The starting design was an antibody Fv modelled against the putative regulatory protein DCG85_01220 from Eubacteriales, or possibly one domain of it. All structures and binding effects described here were computed, not measured.

Starting design: VH: QVQLVESGGGVVQPGGSLRLSCAASGFTDDDYAMHWVRQVPGKGLEWVAIILWEENRKYYADSVQGRFTISRDNSKKTLFLRMNSLRAEDTAVYYCAKTKRDLIPFEYWGQGTLVTVSS VL: DIQMTQSPSTLSASVGDRVTITCRASQGVEDDLAWYQQKPGKAPKLLIYKASNLLSGVPSRFSGSGSGTEFTLTITSLQPEDFATYYCQQDLDEYTFGQGTKVEIK

Target: MSFLLHIGFNNFVNKDKIISILTPDSAPVKRMIASARESGKIIDATLGRKTKSVIVCENDSIVLAALTPETIAQRAEEMENG

This is the structural model for those sequences.
């Protein structure tokens, strides 16, 4: 059973450890990112591309991805169905 | 005006090594990514590798992982590709490419340099 | 890996024709799709990025549309300089090119 969710460029996250998948556009999310950056909790998986998703993990890590939350959720759904 | 000029191509035997260079000029911005993209004669295009502004952030296509090393010298605006354990299927025209920040993929390309792997 | 398939592989057309080239992705690529033109002996030239944005300096007769898995490049009035090979390319997850569409003079 695969629990690793592909989030682009051969980066993976443990699907079972994701708390939320957010867009980066709102003020509360932007403050969350800034706080996580100051505390060294940012994991940048964008390869220098525009951030489209902010993945909040159980270990307080924030993973930045260049896929939309909808694309990530669709990939996660496909793992359960297939 | 942005210019990219590749050099270092040539003929090499299978299993051999070659080092490509790309001299970039005509811009003052930093925080940009550089790529190698290759085109097999008579066939399509294949992305090979990317290196981000931070020289330790680099990624490779599966076809070259473990054999090729991308590197850059930011002070000289020079991009490199060291190719080891070369195979016949590595024969191609190799282009360097520069992306403008996160919105435009391969906006700038060099003229290409030909690598031929044959015995 | 996301595979990109172009249709047709070769297209014969006359100056003034409307030309449509399609590109299909094996998985959704959102709108992260680019179109390039390549003439023999030359590097590819970027025409369109993010599915529909025309790069500055590219003639307005070129346009792109689509999202997800289906994309089109349209040339509304083919000119002599437009006979070339066209490639689509996704940049959502790595970088994958279509096999190309050669536009030839009829």
């Amino acid at each position: 059973m695969s629990f690793l969710l592909h989030i682009g460029f051969n980066n993976f996250v443990n699907k079972d450890k994701i708390i939320s998948i957010l867009t980066p556009d709102s003020a509360p999310v932007k403050r969350m990112i800034a706080s996580a950056r100051e505390s060294g909790k940012i994991i940048d998986a964008t390869l220098g591309r525009k951030t489209k998703s902010v993945i909040v993990c159980e270990n307080d890590s924030i993973v930045l991805a260049a896929l939309t939350p909808e694309t990530i959720a669709q990939r996660a759904e496909e793992m359960e169905n297939g | 005006q942005v210019q990219l000029v590749e050099s270092g191509g040539g003929v090499v035997q299978p299993g051999g090594s070659l080092r490509l260079s790309c001299a970039a000029s005509g811009f003052t911005d930093d925080d940009y990514a550089m790529h190698w993209v290759r085109q097999v004669p008579g066939k399509g295009l294949e992305w090979v590798a990317i290196i981000l502004w931070e020289e330790n952030r680099k990624y490779y296509a599966d076809s070259v992982q473990g054999r090729f090393t991308i590197s850059r010298d930011n002070s000289k605006k020079t991009l490199f590709l060291r190719m080891n354990s070369l195979r016949a299927e590595d024969t191609a025209v190799y282009y360097c490419a520069k992306t403008k920040r996160d919105l435009i993929p391969f906006e700038y390309w060099g003229q290409g340099t030909l690598v031929t792997v044959s015995s | 890996d996301i595979q990109m398939t172009q249709s047709p592989s070769t297209l014969s057309a006359s100056v003034g024709d409307r030309v449509t080239i399609t590109c299909r992705a094996s998985q959704g690529v959102e709108d992260d799709l680019a179109w390039y033109q390549q003439k023999p002996g030359k590097a590819p030239k970027l025409l369109i990025y993010k599915a529909s944005n025309l790069l500055s300096g590219v003639p307005s007769r070129f346009s792109g549309s689509g999202s997800g898995t289906e994309f089109t490049l349209t040339i509304t009035s083919l000119q002599p300089e437009d006979f070339a090979t066209y490639y689509c390319q996704q940049d959502l997850d790595e970088y994958t090119f279509g096999q190309g569409t050669k536009v030839e003079i009829k």

Residues are numbered sequentially along each chain, not by an antibody scheme. The light chain brought acidic side chains to a basic target surface. Light-chain E30 formed a salt bridge with target K52 and hydrogen bonds with T68 and T71, while light-chain D32 paired with target R49 and K52. Light-chain D93 bridged to target R75 and also met H6, G8 and the F9 backbone. Nearby, light-chain L92 rested on target L67, and light-chain E94 and Y95 on target F9. Heavy-chain L52 and Y59 covered target L47, heavy-chain R57 paired with target D44, and heavy-chain D102 lay along target R49 and K50.

The first variant carried light-chain D32Y, and the predicted outcome was a decline in binding. In CDR-L1, the aspartate had formed salt bridges with target R49 and K52. Tyrosine instead leaned against R49 and A66 and hydrogen-bonded to the A66 backbone. These new contacts apparently could not replace a negative charge between two basic residues.

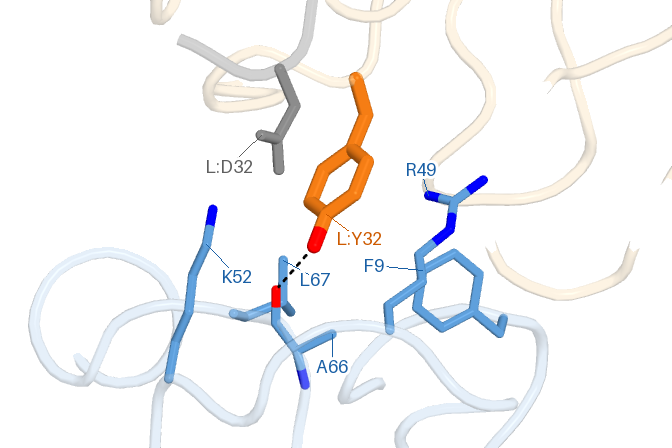
Light-chain D32Y is shown near target R49, K52 and A66, with the old side chain gray, the new one orange and target residues blue. Throughout, dashed lines are the polar contacts of just the one model drawn; the description keeps to bonds found in a majority of the models.

When heavy-chain I50E + heavy-chain D102W + light-chain D32W was assessed, its computed binding fell far below that of the current lead, still the starting design. The variant could not be placed reliably on the target. Heavy-chain I50 had only grazed target L47, but both aspartates had faced basic target residues. Lost charge and added bulk were plausible causes, though no single substitution could be blamed.

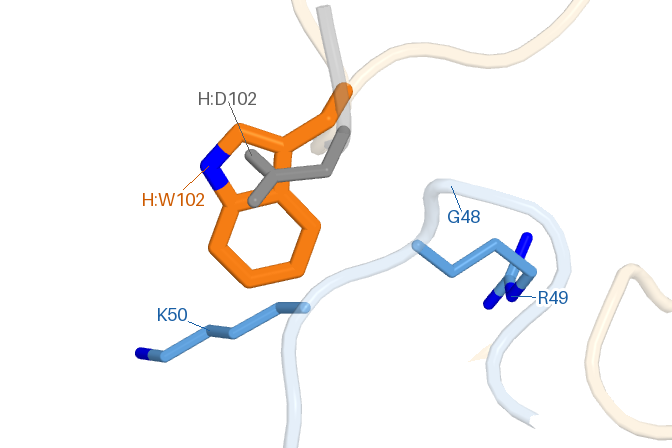
Heavy-chain D102W is overlaid on the earlier design's pose beside target G48, R49 and K50.

After heavy-chain A33D, the binder was predicted to hold the target more tightly, and this variant became the current lead. Neither side chain at this CDR-H1 position touched the target consistently. Elsewhere, heavy-chain R101 gained a hydrogen bond to the target G48 backbone and contact with R49, and light-chain Y95 gained a hydrogen bond to R49. Heavy-chain R57 lost its salt bridge to target D44. The benefit seemed indirect, perhaps a settling of neighbouring loops around R49.

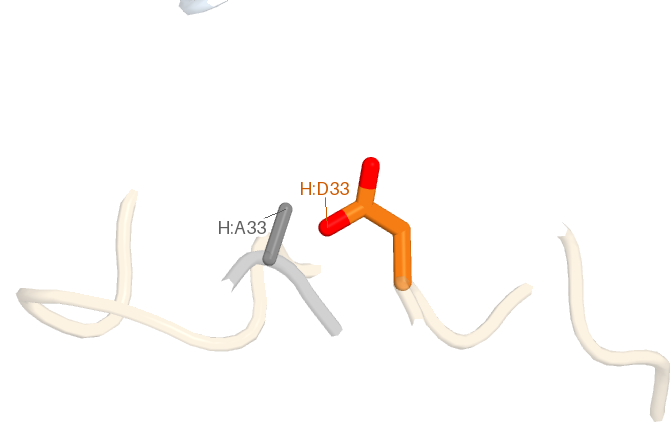
Heavy-chain A33D is shown with no target residue close enough to draw.

Next, light-chain D91K lowered predicted binding. This CDR-L3 residue kept its backbone hydrogen bond to target R49, but the lysine put a positive charge near that arginine. Heavy-chain R101 also lost packing against target G48 and R49, as did heavy-chain D102 against K50. Repulsion probably disturbed the fit around this target loop.

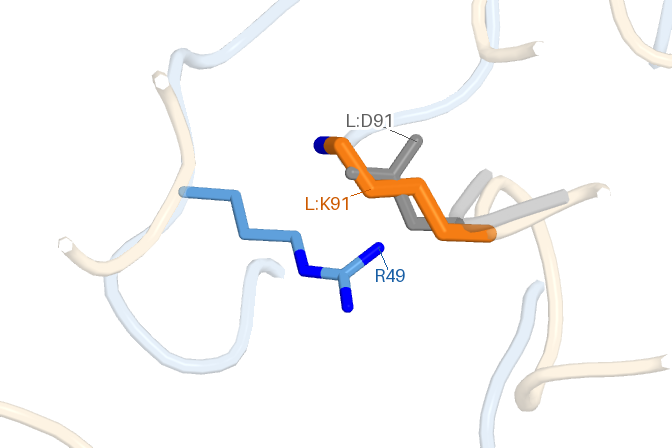
Light-chain D91K is shown beside target R49.

According to the prediction, the light-chain L92I variant bound far worse than the current lead. Isoleucine still touched target L67, although the position's backbone hydrogen bond to target R49 disappeared. Isoleucine branches closer to the backbone than leucine and may have fitted CDR-L3 poorly, but the contacts alone did not explain so large a drop.

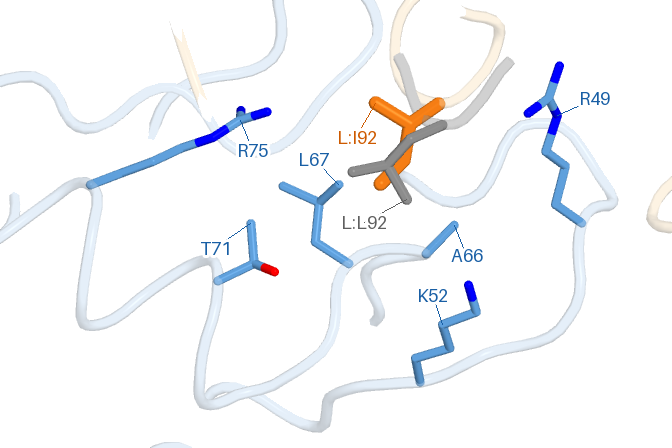
Light-chain L92I is shown with target R49, A66 and L67.

The next change was light-chain E94F, and the expected result was an improvement in binding. Glutamate had lain against target F9, whereas phenylalanine reached both F9 and L47. An aromatic ring probably suited this hydrophobic patch better than a carboxylate did. Light-chain L92 lost its backbone hydrogen bond to target R49 here too, suggesting that this bond was dispensable. The substitution joined heavy-chain A33D in the current lead.

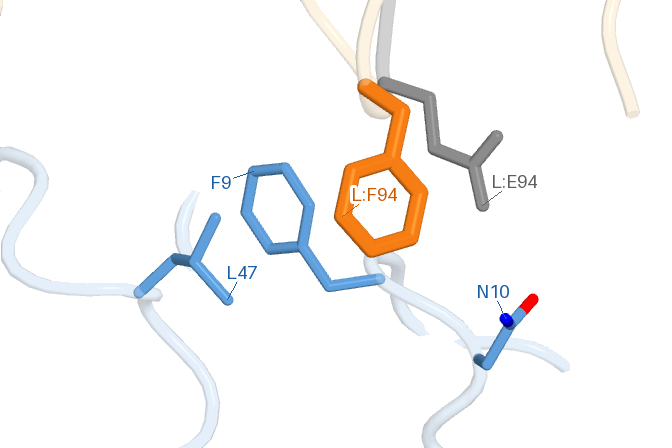
Light-chain E94F is shown with target F9, N10 and L47.

On assessment, heavy-chain K100G underperformed the current lead in modelled binding. Neither residue made lasting contact with the target, yet neighbouring heavy-chain R101 lost its hold on target G48 and R49. Glycine allows a backbone more freedom, so it may have loosened the CDR-H3 shape that positioned R101.

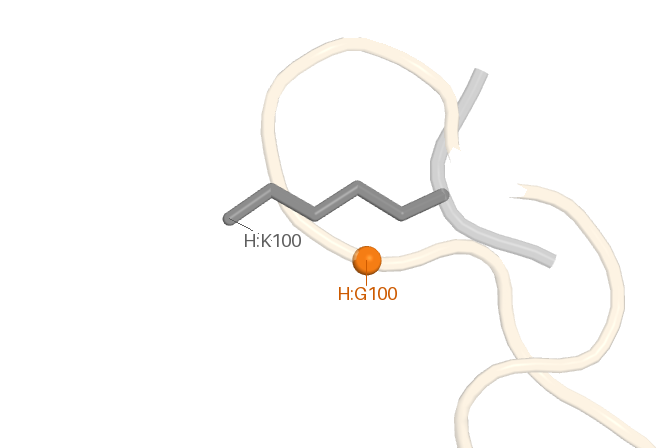
Heavy-chain K100G is shown, with the target too distant to draw.

With light-chain D32E, the binder was expected to hold on about as tightly as the current lead, which stayed unchanged. Both acids formed a salt bridge with target K52. The position appeared to tolerate a slightly longer side chain that preserved the charge.

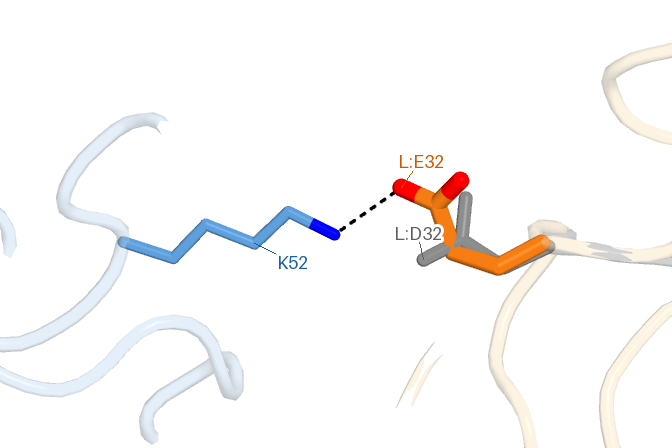
Light-chain D32E is shown beside target K52.

Together, heavy-chain R101E + light-chain L92Q + light-chain Y95R sharply lowered computed binding, and no dependable bound arrangement emerged. The original residues had contacted target G48 and R49, L67, and R49, respectively. A polar group beside L67 or another arginine beside R49 could have been costly, as could losing heavy-chain R101, but these effects were not separable.

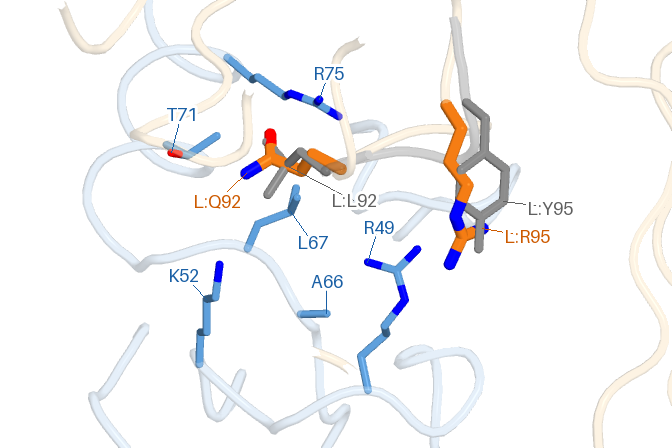
Light-chain L92Q + Y95R is overlaid on the earlier design's pose near target R49, K52 and L67.

The heavy-chain P105G variant was predicted to bind worse than the current lead. Neither residue engaged the target steadily. However, heavy-chain R101 and D102 both lost packing against target R49, and D102 lost a hydrogen bond to the target K50 backbone. The rigid proline had probably helped keep CDR-H3 in shape.

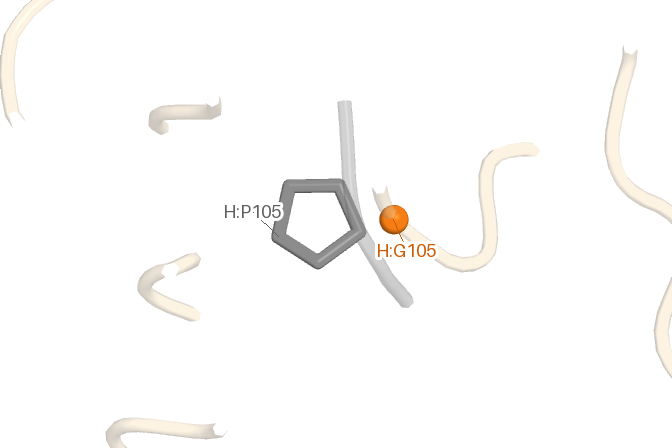
Heavy-chain P105G is shown with no target residue within drawing range.

Another variant combined heavy-chain Y59L + light-chain G28R + light-chain L92S, and the modelled outcome was a steep decline. The leucine kept contact with target L47 and added F9, while the arginine reached target E70 and Q74 where glycine had only brushed T71. The serine, however, scarcely reached target L67. Light-chain E30 also lost its bonds to target K52 and the T68 backbone, and light-chain Y95 its bond to R49. The losses apparently outweighed the gains, though no substitution was isolated.

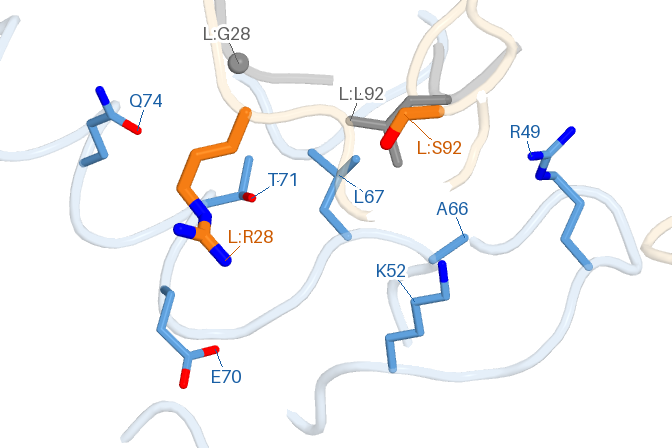
Light-chain L92S + G28R is shown with target L67, E70, T71 and Q74.

Light-chain F94G was assessed and fell short of the current lead in predicted binding. Without the ring, contact with target L47 vanished and little remained with F9. Light-chain Y95 also lost its hydrogen bond to target R49. Heavy-chain D102 and light-chain D32 gained salt bridges to R49, but these seemingly did not compensate for uncovering the hydrophobic patch.

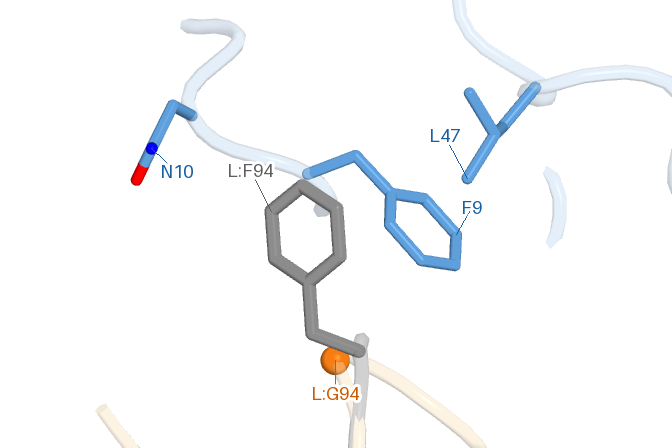
Light-chain F94G is shown with target F9, N10 and L47.

After heavy-chain R101I, the modelled binder held the target more loosely than the current lead did. Arginine had stretched along target G48 and R49 and hydrogen-bonded to the G48 backbone. Isoleucine made no persistent contact, probably because its side chain is shorter and cannot donate a hydrogen bond.

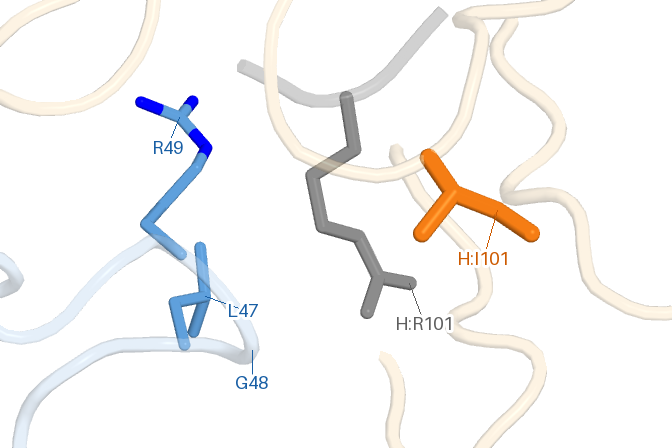
Heavy-chain R101I is shown with target L47, G48 and R49.

In combination, heavy-chain E55G + light-chain D91P + light-chain F94L greatly reduced expected binding and left the binder's placement uncertain. Heavy-chain E55 had had no steady target partner. Light-chain D91 had bonded to target R49 through its backbone, and light-chain F94 had covered target F9 and L47. Proline may have distorted CDR-L3, but the individual contributions remained unknown.

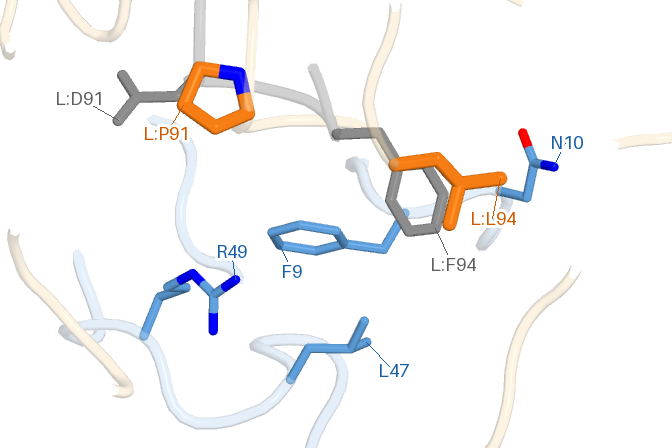
Light-chain F94L + D91P is overlaid on the earlier design's pose near target F9, L47 and R49.

By the prediction, heavy-chain R57P + heavy-chain Y59L + light-chain D32G bound worse than the current lead. In CDR-H2, proline settled against target L47, which arginine had only skimmed, and leucine again touched F9 as well as L47. Light-chain F94 also gained contact with target N10. Glycine removed the salt bridge to target K52, a plausible cost, although it was not tested alone.

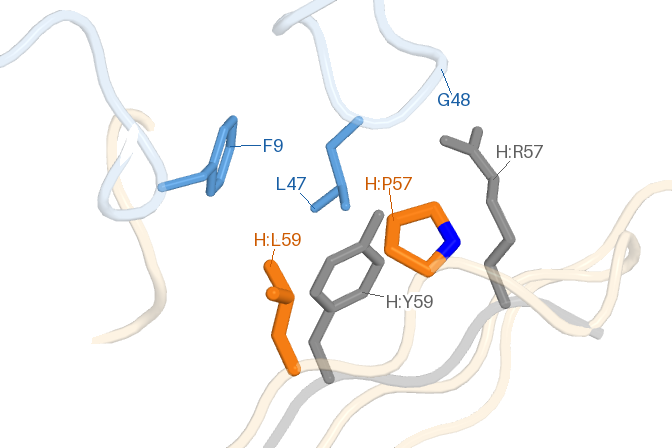
Heavy-chain Y59L + R57P is shown with target F9, L47 and G48.

The binder then received heavy-chain T99E + light-chain D32E + light-chain D91Y, and the computed outcome was an improvement over the current lead. Threonine had made no stable target contact, whereas heavy-chain E99 formed a salt bridge with target R49. Heavy-chain D33 now did so too, although the positive heavy-chain R101 also lay close to R49. Light-chain E32 kept the bridge to target K52, while light-chain Y91 gave up the backbone bond to R49 and found no steady replacement. Since D32E alone had been neutral, the acids around R49 offered a likely explanation, but T99E could not be credited separately.

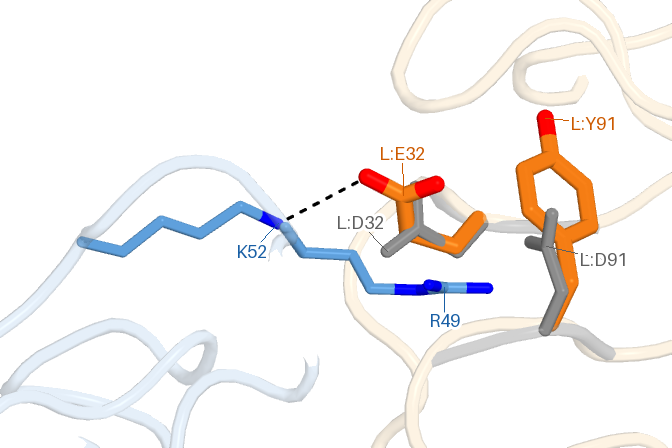
Light-chain D32E + D91Y is shown with target R49 and K52.

That variant was the best overall and was predicted to bind far better than the start, with a confidently modelled interface. It carried heavy-chain A33D + T99E and light-chain D32E + D91Y + E94F.

Final design: VH: QVQLVESGGGVVQPGGSLRLSCAASGFTDDDYDMHWVRQVPGKGLEWVAIILWEENRKYYADSVQGRFTISRDNSKKTLFLRMNSLRAEDTAVYYCAKEKRDLIPFEYWGQGTLVTVSS VL: DIQMTQSPSTLSASVGDRVTITCRASQGVEDELAWYQQKPGKAPKLLIYKASNLLSGVPSRFSGSGSGTEFTLTITSLQPEDFATYYCQQYLDFYTFGQGTKVEIK

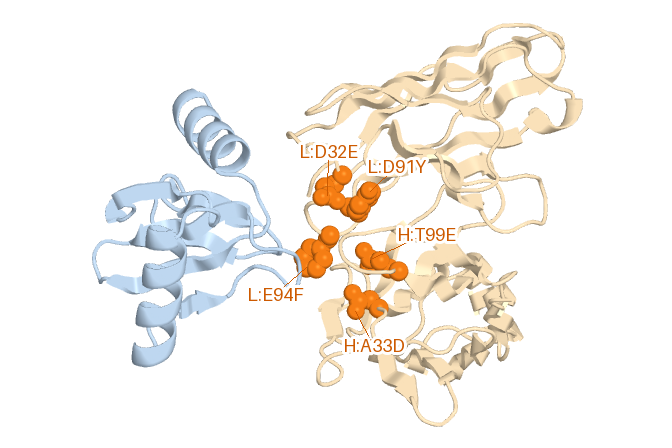
The whole final complex is shown with the target pale blue, the binder pale orange and side chains that differ from the start as orange spheres.

Overall, the predictions favored acidic partners for the target's basic residues: heavy-chain D33 and E99 for R49, light-chain E30 and either acid at light-chain position 32 for K52, and light-chain D93 for R75. Heavy-chain R101 and D102 lined the target loop from G48 to K50, with light-chain Y95 adding a hydrogen bond to R49. On the hydrophobic surfaces, the favored design had phenylalanine at light-chain position 94 against target F9, leucine at light-chain position 92 against L67, and heavy-chain Y59 against L47. The predictions argued against removing the charge at light-chain position 32, placing lysine at light-chain position 91, stripping the ring from light-chain F94, or substituting isoleucine for light-chain L92 or heavy-chain R101. They also disfavored glycine at heavy-chain positions 100 and 105, which appeared to support the interface without steadily touching the target.